Editing a nanobody against a DUF4325 domain-containing protein

The surface covered by the binder was a mostly helical patch of a DUF4325 domain-containing protein, where the middle of the chain met its C-terminal stretch and some adjoining loop residues. All structures and binding outcomes described here came from computational prediction, and none was measured.

Target sequence: MQDLKIKEIVGDKCTGYNEGKRLFTILDSFLSKGISANVDMDGVVFASSSFFNAAFGELVLKYDIPFLRERLKFDKLSNKDKFLLSKSISLAKKVKEESTSDFSKATPASI

Starting nanobody (VHH): QVQLVESGGGLVQAGGSLRLSCAASGFIFSANAMGWYRQAPGKEREFVAAIGRYGSNTYYADSVKGRFTISRDNAKNTVYLQMNSLKPEDTAVYYCAVMILSLSYRPGKKMYWGQGTQVTVSS

Backbone model:
Amino acid sequence: MQDLKIKEIVGDKCTGYNEGKRLFTILDSFLSKGISANVDMDGVVFASSSFFNAAFGELVLKYDIPFLRERLKFDKLSNKDKFLLSKSISLAKKVKEESTSDFSKATPASI
Amino acid sequence: QVQLVESGGGLVQAGGSLRLSCAASGFIFSANAMGWYRQAPGKEREFVAAIGRYGSNTYYADSVKGRFTISRDNAKNTVYLQMNSLKPEDTAVYYCAVMILSLSYRPGKKMYWGQGTQVTVSS
């Protein structure tokens, strides 16, 4: 299991998309090999919904939930961080569940 | 990267059956919904069927409902379309498709297509 100290990777303020994407890339590099990771938020003073969507919402889109639940752990989340993370996961799950019906609504693409 | 390769098309008489296959690579197959579209000469590409990542959630165009069955085998990274009671109106190039989702950058849905397989139904 890889222990990832988020403050050391993206800094103490996770303000947006770029920080989230950097973390996603690192997590994806481990998860794609079946390697588990612990996300340690110690020392992070601010994290945005954009950060959580780009890092973890995108992982939910890419991977199966049981796979992520087994391999992705979190430590030192504030109550606000837990709330934002939960919202990002819920949104990604909803979007993913709706994608099958969305096929019938997709605009035809030119060949 | 994303590759979808259809097979199983051909010439068949009306009332007959065909089974199309689509081998997929370049993405995590078991995490994505899959679908089939078709395009007849002189017409726009139209939706045929879709299947969710676990195989139980399916959708069909009204024109094929009850005659076509979509299925998938996640161990083989393959989606299938069983086409029964074929009609001349089913004559088309059939395309396998995957919808890739994004939440953060360029949010939305991007559809990827195979090269297609020809199905011709003679009367």
């Amino acid at each position: 299991m890889q222990d990832l100290k988020i403050k050391e990777i993206v800094g103490d303020k996770c303000t947006g998309y770029n920080e989230g994407k950097r973390l996603f890339t690192i997590l994806d590099s481990f998860l794609s090999k079946g390697i588990s990771a612990n996300v340690d938020m110690d020392g992070v003073v601010f994290a945005s919904s954009s950060f959580f969507n780009a890092a973890f919402g995108e992982l939910v889109l890419k991977y199966d939930i049981p796979f992520l639940r087994e391999r992705l752990k979190f430590d030192k989340l504030s109550n606000k961080d837990k709330f934002l993370l939960s919202k990002s996961i819920s949104l990604a799950k909803k979007v993913k569940e709706e994608s099958t019906s969305d096929f019938s609504k997709a605009t035809p693409a030119s060949i | 990267q994303v590759q979808l390769v259809e097979s199983g098309g051909g010439l068949v008489q009306a009332g007959g059956s065909l089974r199309l296959s689509c081998a997929a690579s370049g993405f995590i197959f078991s995490a994505n919904a899959m679908g089939w579209y078709r395009q007849a000469p002189g017409k726009e590409r139209e939706f045929v069927a879709a299947i969710g990542r676990y195989g139980s959630n399916t959708y069909y165009a009204d024109s094929v409902k009850g005659r076509f069955t979509i299925s998938r085998d996640n161990a083989k990274n393959t989606v299938y379309l069983q086409m029964n009671s074929l009609k001349p109106e089913d004559t088309a190039v059939y395309y396998c498709a995957v919808m890739i989702l994004s939440l953060s950058y360029r949010p939305g849905k991007k559809m990827y297509w195979g090269q297609g397989t020809q199905v011709t139904v003679s009367s």

Residues are numbered sequentially along each chain, without an antibody numbering scheme. Every edit was to the binder, and each mutant was compared with its parent, the best design up to that point.

The first mutant carried Y59T in CDR2. The starting design could not be placed reliably on the target, so Y59 had no known partner. The edit was predicted to be deleterious, and it was dropped. The mutant also lacked a dependable pose, leaving no contacts to explain the result.

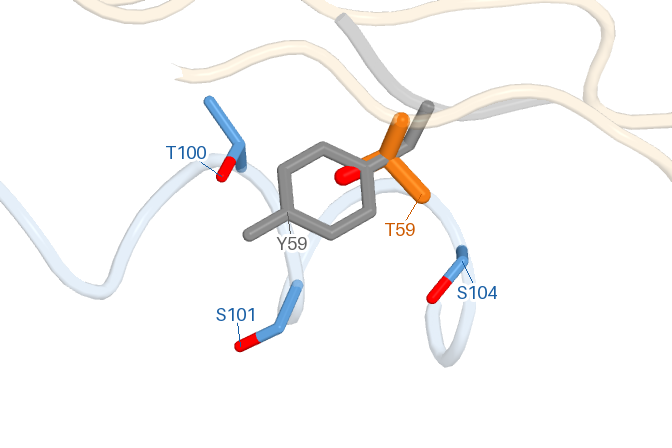
Y59T is shown near target T100, S101 and S104, with the old side chain in gray, the new one in orange and target residues in blue. Here and below, any dashes link polar atoms that lie close in one sampled model; the discussion ignores those that don't recur across predictions.

K109Y exchanged a positive CDR3 side chain, which had no assignable contacts, for an aromatic one. The change was predicted to be neutral, and the parent stayed. Y109 did lie against target D102, but that contact brought no evident advantage.

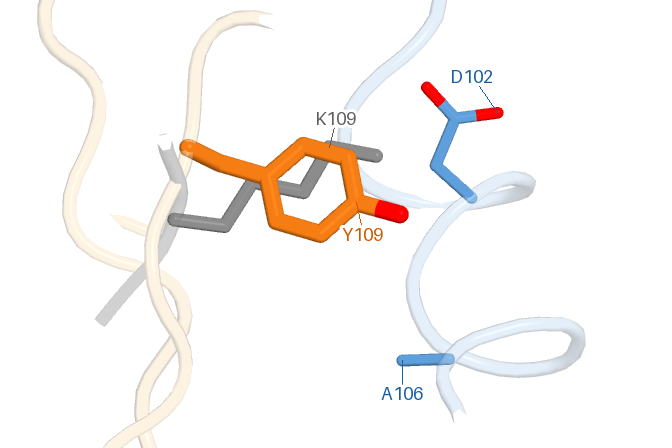
K109Y is shown with target D102 and A106.

Y105D placed an acid in CDR3, replacing a tyrosine whose surroundings were likewise undefined. The calculation neither favored nor disfavored it, and it was not kept. The binder's placement remained uncertain, so the result said little about this position.

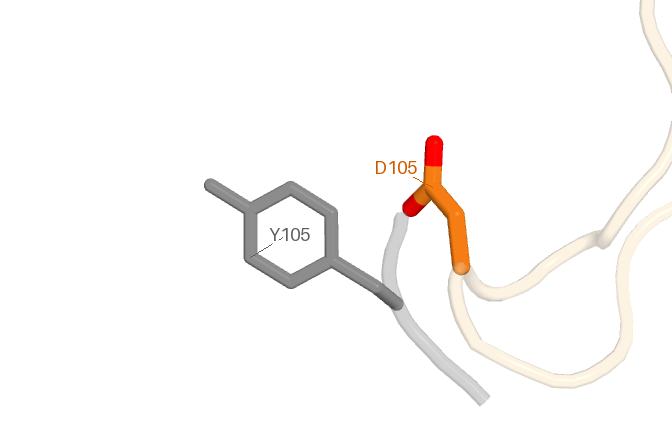
Y105D is shown with the old binder laid onto the new pose and no target residue close enough to draw.

The next mutant combined A31L in CDR1 with L101A and M111I in CDR3, all at positions without established contacts in the parent. It was disfavored by the calculation and discarded. No reliable pose emerged, and the effects of the three hydrophobic substitutions could not be separated.

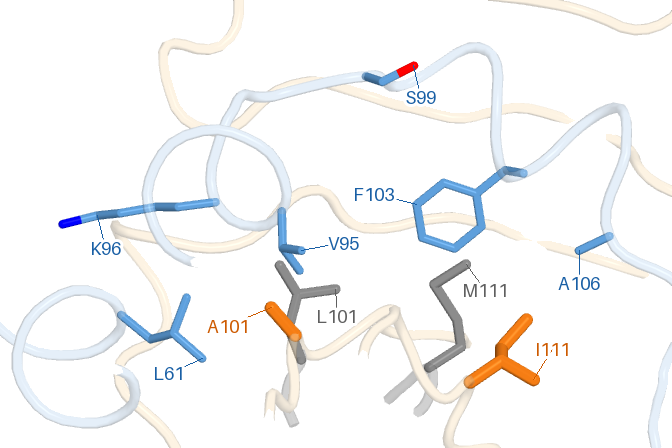
L101A and M111I are shown with target L61, V95, K96, S99, F103 and A106.

Y59N in CDR2 was tested with L103P and S104F in CDR3, again replacing residues with no defined partners. This mutant was strongly favored by the calculation and became the parent. The binder now had a definable pose, with N59 resting against target T100, while its P103 and F104 made no lasting contact. Asparagine may have fitted beside the small, polar threonine, though simply shrinking Y59 had not helped in Y59T. Proline may also have restricted the shape of CDR3. No single edit could be credited.

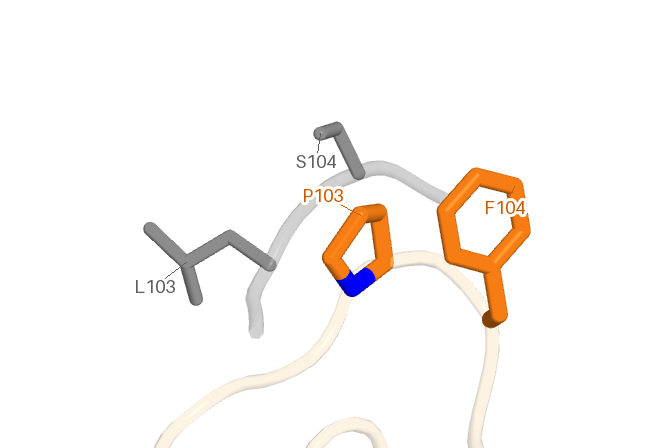
L103P and S104F are shown with the old binder laid onto the new pose and no target residue within drawing range.

V98I added a methylene group to a CDR3 residue that just grazed target F103. The edit was expected to reduce affinity sharply, and V98 was retained. The mutant could no longer be placed with confidence. Because this edit came alone, it suggested that there was little spare room here, either against the target's ring or within the nanobody itself.

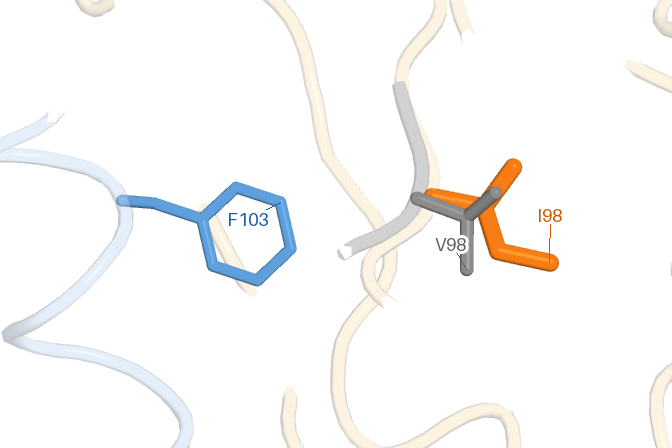
V98I is shown near target F103, with the mutant laid onto the parent's pose.

S56T altered a CDR2 serine that hydrogen-bonded to the backbone of target L61 and to target K96, and packed against target K62. It was predicted to be neutral, so the parent was unchanged. Threonine kept the L61 bond and reached the K62 backbone, but gave up the K62 packing and the K96 bond. Both side chains carry a hydroxyl, and the gains and losses plausibly balanced.

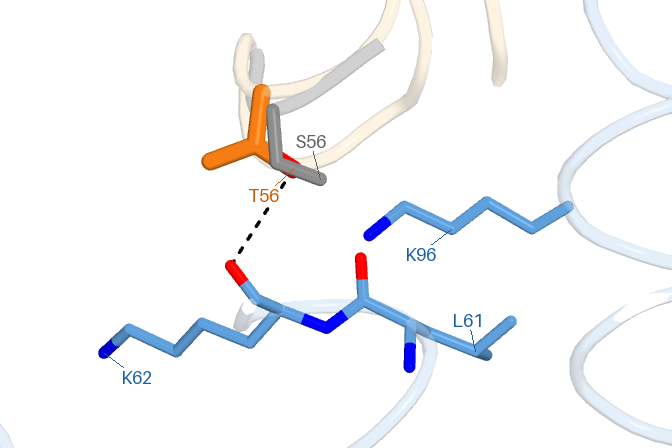
S56T is shown with target L61, K62 and K96.

G35S in CDR1, N57K in CDR2 and M99Y in CDR3 were made together. G35 had lightly touched target F103, and M99 had packed against target D102 and F103. N57 had lain against target K96, hydrogen-bonding to its backbone and to target S99. The combination was predicted to be severely deleterious and was rejected. No dependable pose remained. A lysine beside target K96 could have brought charge repulsion, and the other edits could have crowded target F103, but neither explanation was tested separately.

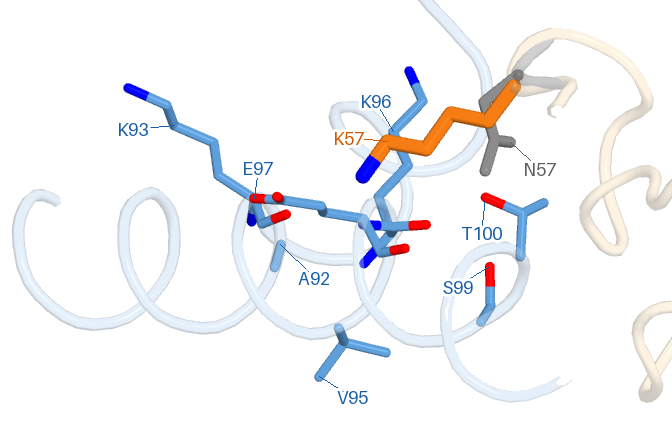
N57K is shown on the parent's pose, near target residues including K96, S99 and T100.

I100L moved the branch point of a CDR3 side chain that had no persistent contact with the target. It was expected to enhance affinity, and this mutant became the parent. L100 made no persistent contact either, so the interface did not explain the gain. Removing the branch next to the backbone may have let the loop adopt a more suitable shape.

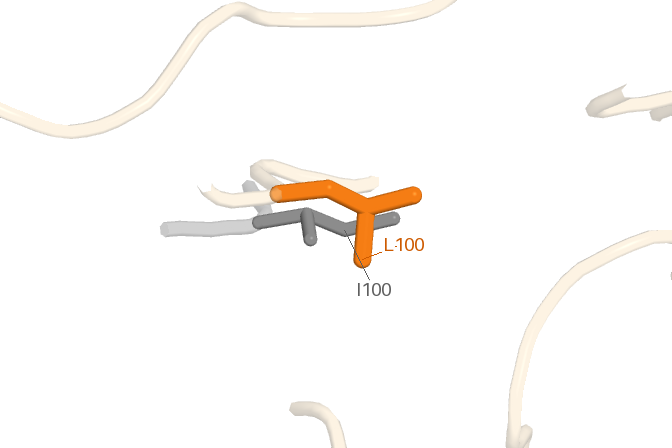
I100L is shown with no target residue close enough to draw.

Another mutant joined S56T with M99L and Y105D. In the parent, S56 engaged target L61, K62 and K96, M99 lay against target D102 and F103, and Y105 had no stable partner. The calculation disfavored the set, and it was dropped. T56 bonded to the L61 and K62 backbones and packed against K62, but lost the K96 bond. L99 kept the methionine's partners, D105 found none, and binder K109 gained a salt bridge to target D102. The other two edits had been neutral alone in earlier parents, which cast some suspicion on M99L, although the contacts showed no clear cause.

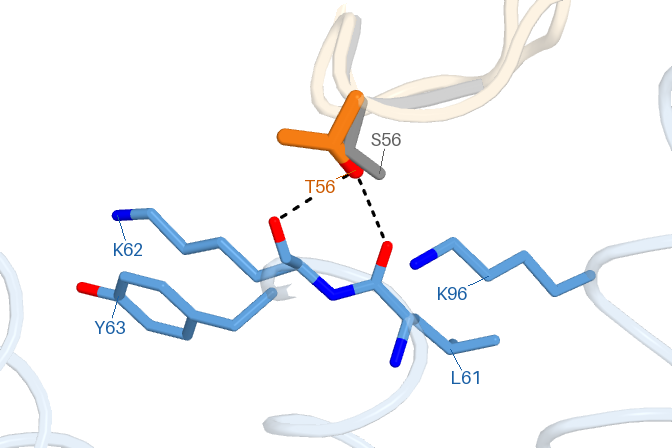
S56T is shown with target L61, K62, Y63 and K96.

I51V, R53Y and N59D all fell in CDR2. I51 had brushed target T100, N59 had packed against it, and R53 had formed a salt bridge with target E58. A large reduction in affinity was predicted, and the parent stood. The mutant had no trustworthy pose. Tyrosine could not replace arginine's charge pairing with E58, making that loss a plausible cause, though the new acid at 59 or the shorter residue at 51 could also have mattered.

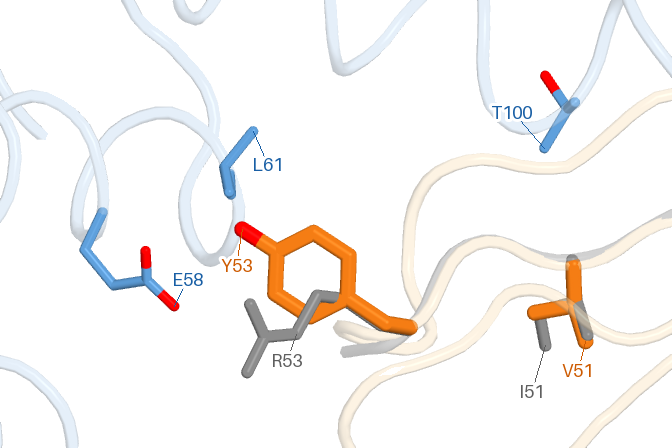
R53Y and I51V are shown on the parent's pose with target E58, L61 and T100.

G52S in CDR2 was combined with F104S and G108A in CDR3. G52 had just reached target S99 and T100, whereas the other two residues had no consistent contacts. This mutant was predicted to be deleterious and was set aside. S52 additionally grazed target K96, and the CDR3 replacements stayed out of steady contact. Binder N57 lost its hydrogen bonds to the K96 backbone and S99, bonding to target T100 instead. The added side chain at 52 may have displaced N57, though undoing S104F could also have contributed.

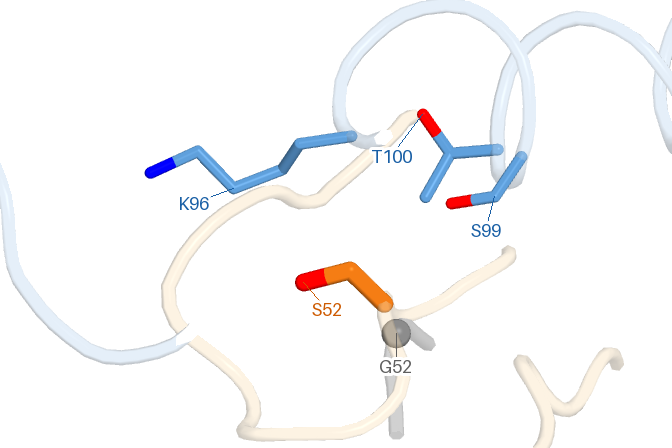
G52S is shown with target K96, S99 and T100.

G52S was also tried with A31S and S56T. A31 had no regular partner, G52 skimmed target S99 and T100, and S56 engaged target L61, K62 and K96. The calculation strongly disfavored this mutant, and it was not kept. The edited positions retained their contact patterns, but binder N57 again lost its bond to target S99. Both G52S mutants shared that loss, which suggested that glycine left room for N57 to sit properly. The contacts did not explain why this drop was larger.

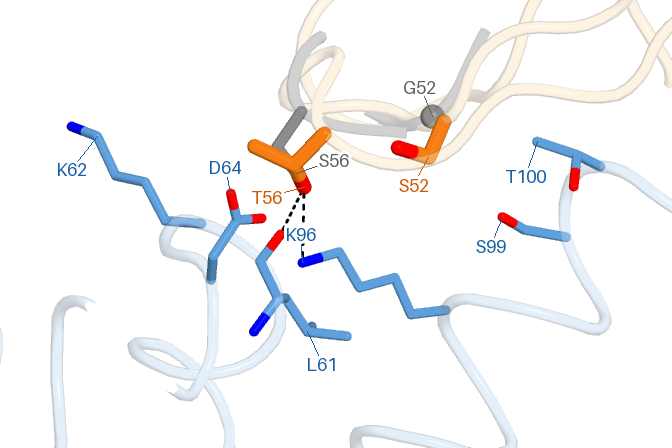
S56T and G52S are shown with target L61, K62, D64, K96, S99 and T100.

I28T in CDR1 and L101P in CDR3 were then tested alongside S56T. Neither I28 nor L101 had touched the target consistently, while S56 had its usual contacts with target L61, K62 and K96. The mutant was predicted to be beneficial and became the parent. T56 bonded to the L61 and K62 backbones and packed against K62, without the K96 bond. T28 and P101 made no lasting contact. Since the same T56 pattern had appeared in a disfavored mutant, an indirect effect such as proline stiffening CDR3 seemed plausible, but no edit was isolated.

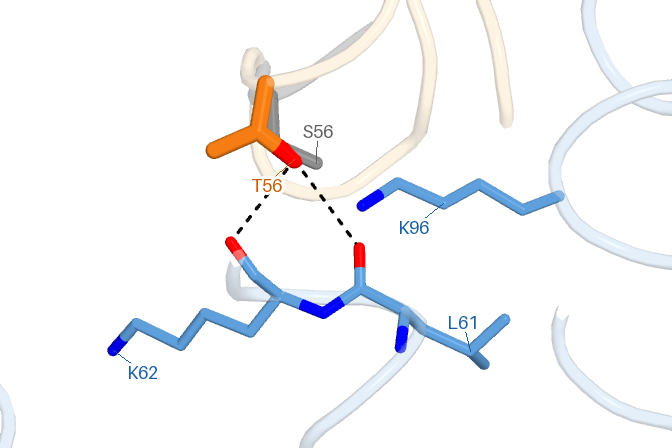
S56T is shown beside target L61, K62 and K96.

A33G in CDR1 was combined with A50P and T58R in CDR2. A33 had packed against target S99 and F103, A50 had packed against target T100 and F103, and T58 had marginal contact with T100. These edits were expected to reduce affinity greatly and were rejected. The binder's placement became uncertain. Glycine removed a methyl group from beside F103, proline may have distorted the strand entering CDR2, and arginine added bulk and charge, so any of them could have been responsible.

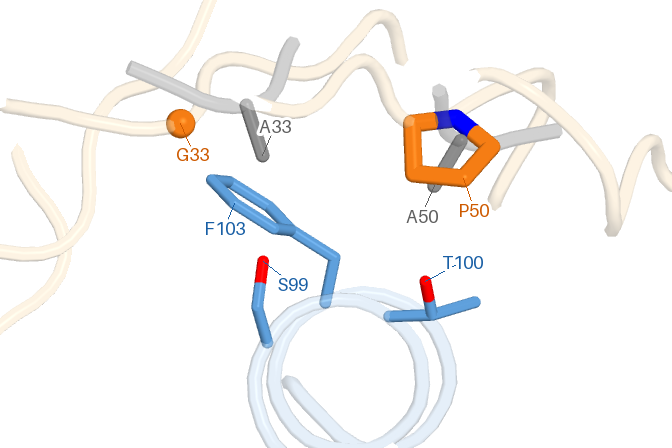
A50P and A33G are shown with target S99, T100 and F103.

I51L and G52D in CDR2 were made with V98S in CDR3. The old residues had only light contacts: I51 with target T100, G52 with target S99 and T100, and V98 with target F103. The mutant was predicted to be highly deleterious, and the parent was retained. No reliable pose was found. Aspartate may have crowded position 52, as serine seemed to, and S98 may have left a hydrophobic space underfilled. Together with V98I, this hinted that position 98 needed a close fit.

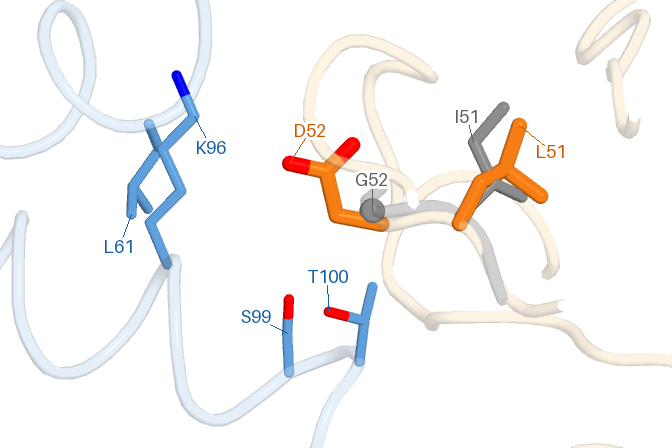
G52D and I51L are shown with target L61, K96, S99 and T100.

The best design overall carried I28T, S56T, Y59N, I100L, L101P, L103P and S104F. It was strongly favored over the start by the calculation, although its predicted interface was only moderately confident.

Final nanobody: QVQLVESGGGLVQAGGSLRLSCAASGFTFSANAMGWYRQAPGKEREFVAAIGRYGTNTNYADSVKGRFTISRDNAKNTVYLQMNSLKPEDTAVYYCAVMLPSPFYRPGKKMYWGQGTQVTVSS

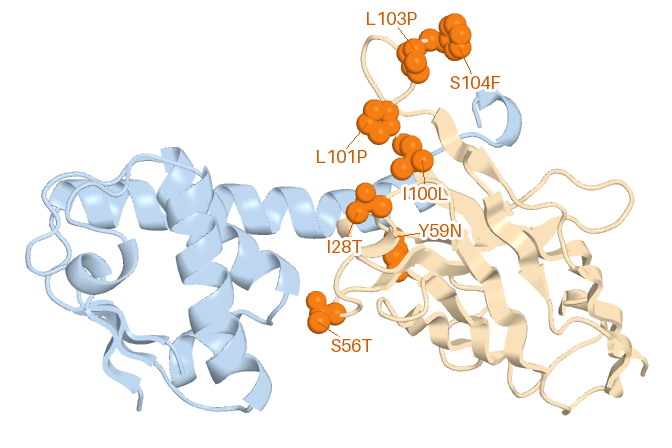
The final complex is shown with the target in pale blue, the binder in pale orange and the side chains that differ from the start as orange spheres.

The predictions favored a binder that enclosed target F103 with small and hydrophobic side chains. Binder A33, A50 and M99 packed against it, as did M111, which also reached target I111. Framework Y37 and F47 added aromatic packing, and Y37 hydrogen-bonded to the F103 backbone. Nearby, F47 lay against target S104 and binder R45 against target P108. The framework contacts were never tested by editing.

In CDR2, the favored designs offered polar partners: positive R53 for target E58, Y54 bonding to E58 and covering target L61 and K62, and a small hydroxyl side chain at 56 for the L61 and K62 backbones. The amide of N57 served target K96 and S99, while N59 sat against target T100. Away from direct contact, the predictions favored leucine at binder position 100 and designs with prolines at 101 and 103, though the prolines were only tested in combination.

The clearest change to avoid was enlarging binder V98. Mutants that added a side chain at G52, removed the charge of R53, or replaced A33, A50, N57 or M99 were also disfavored, although each carried other edits that may have shared the blame.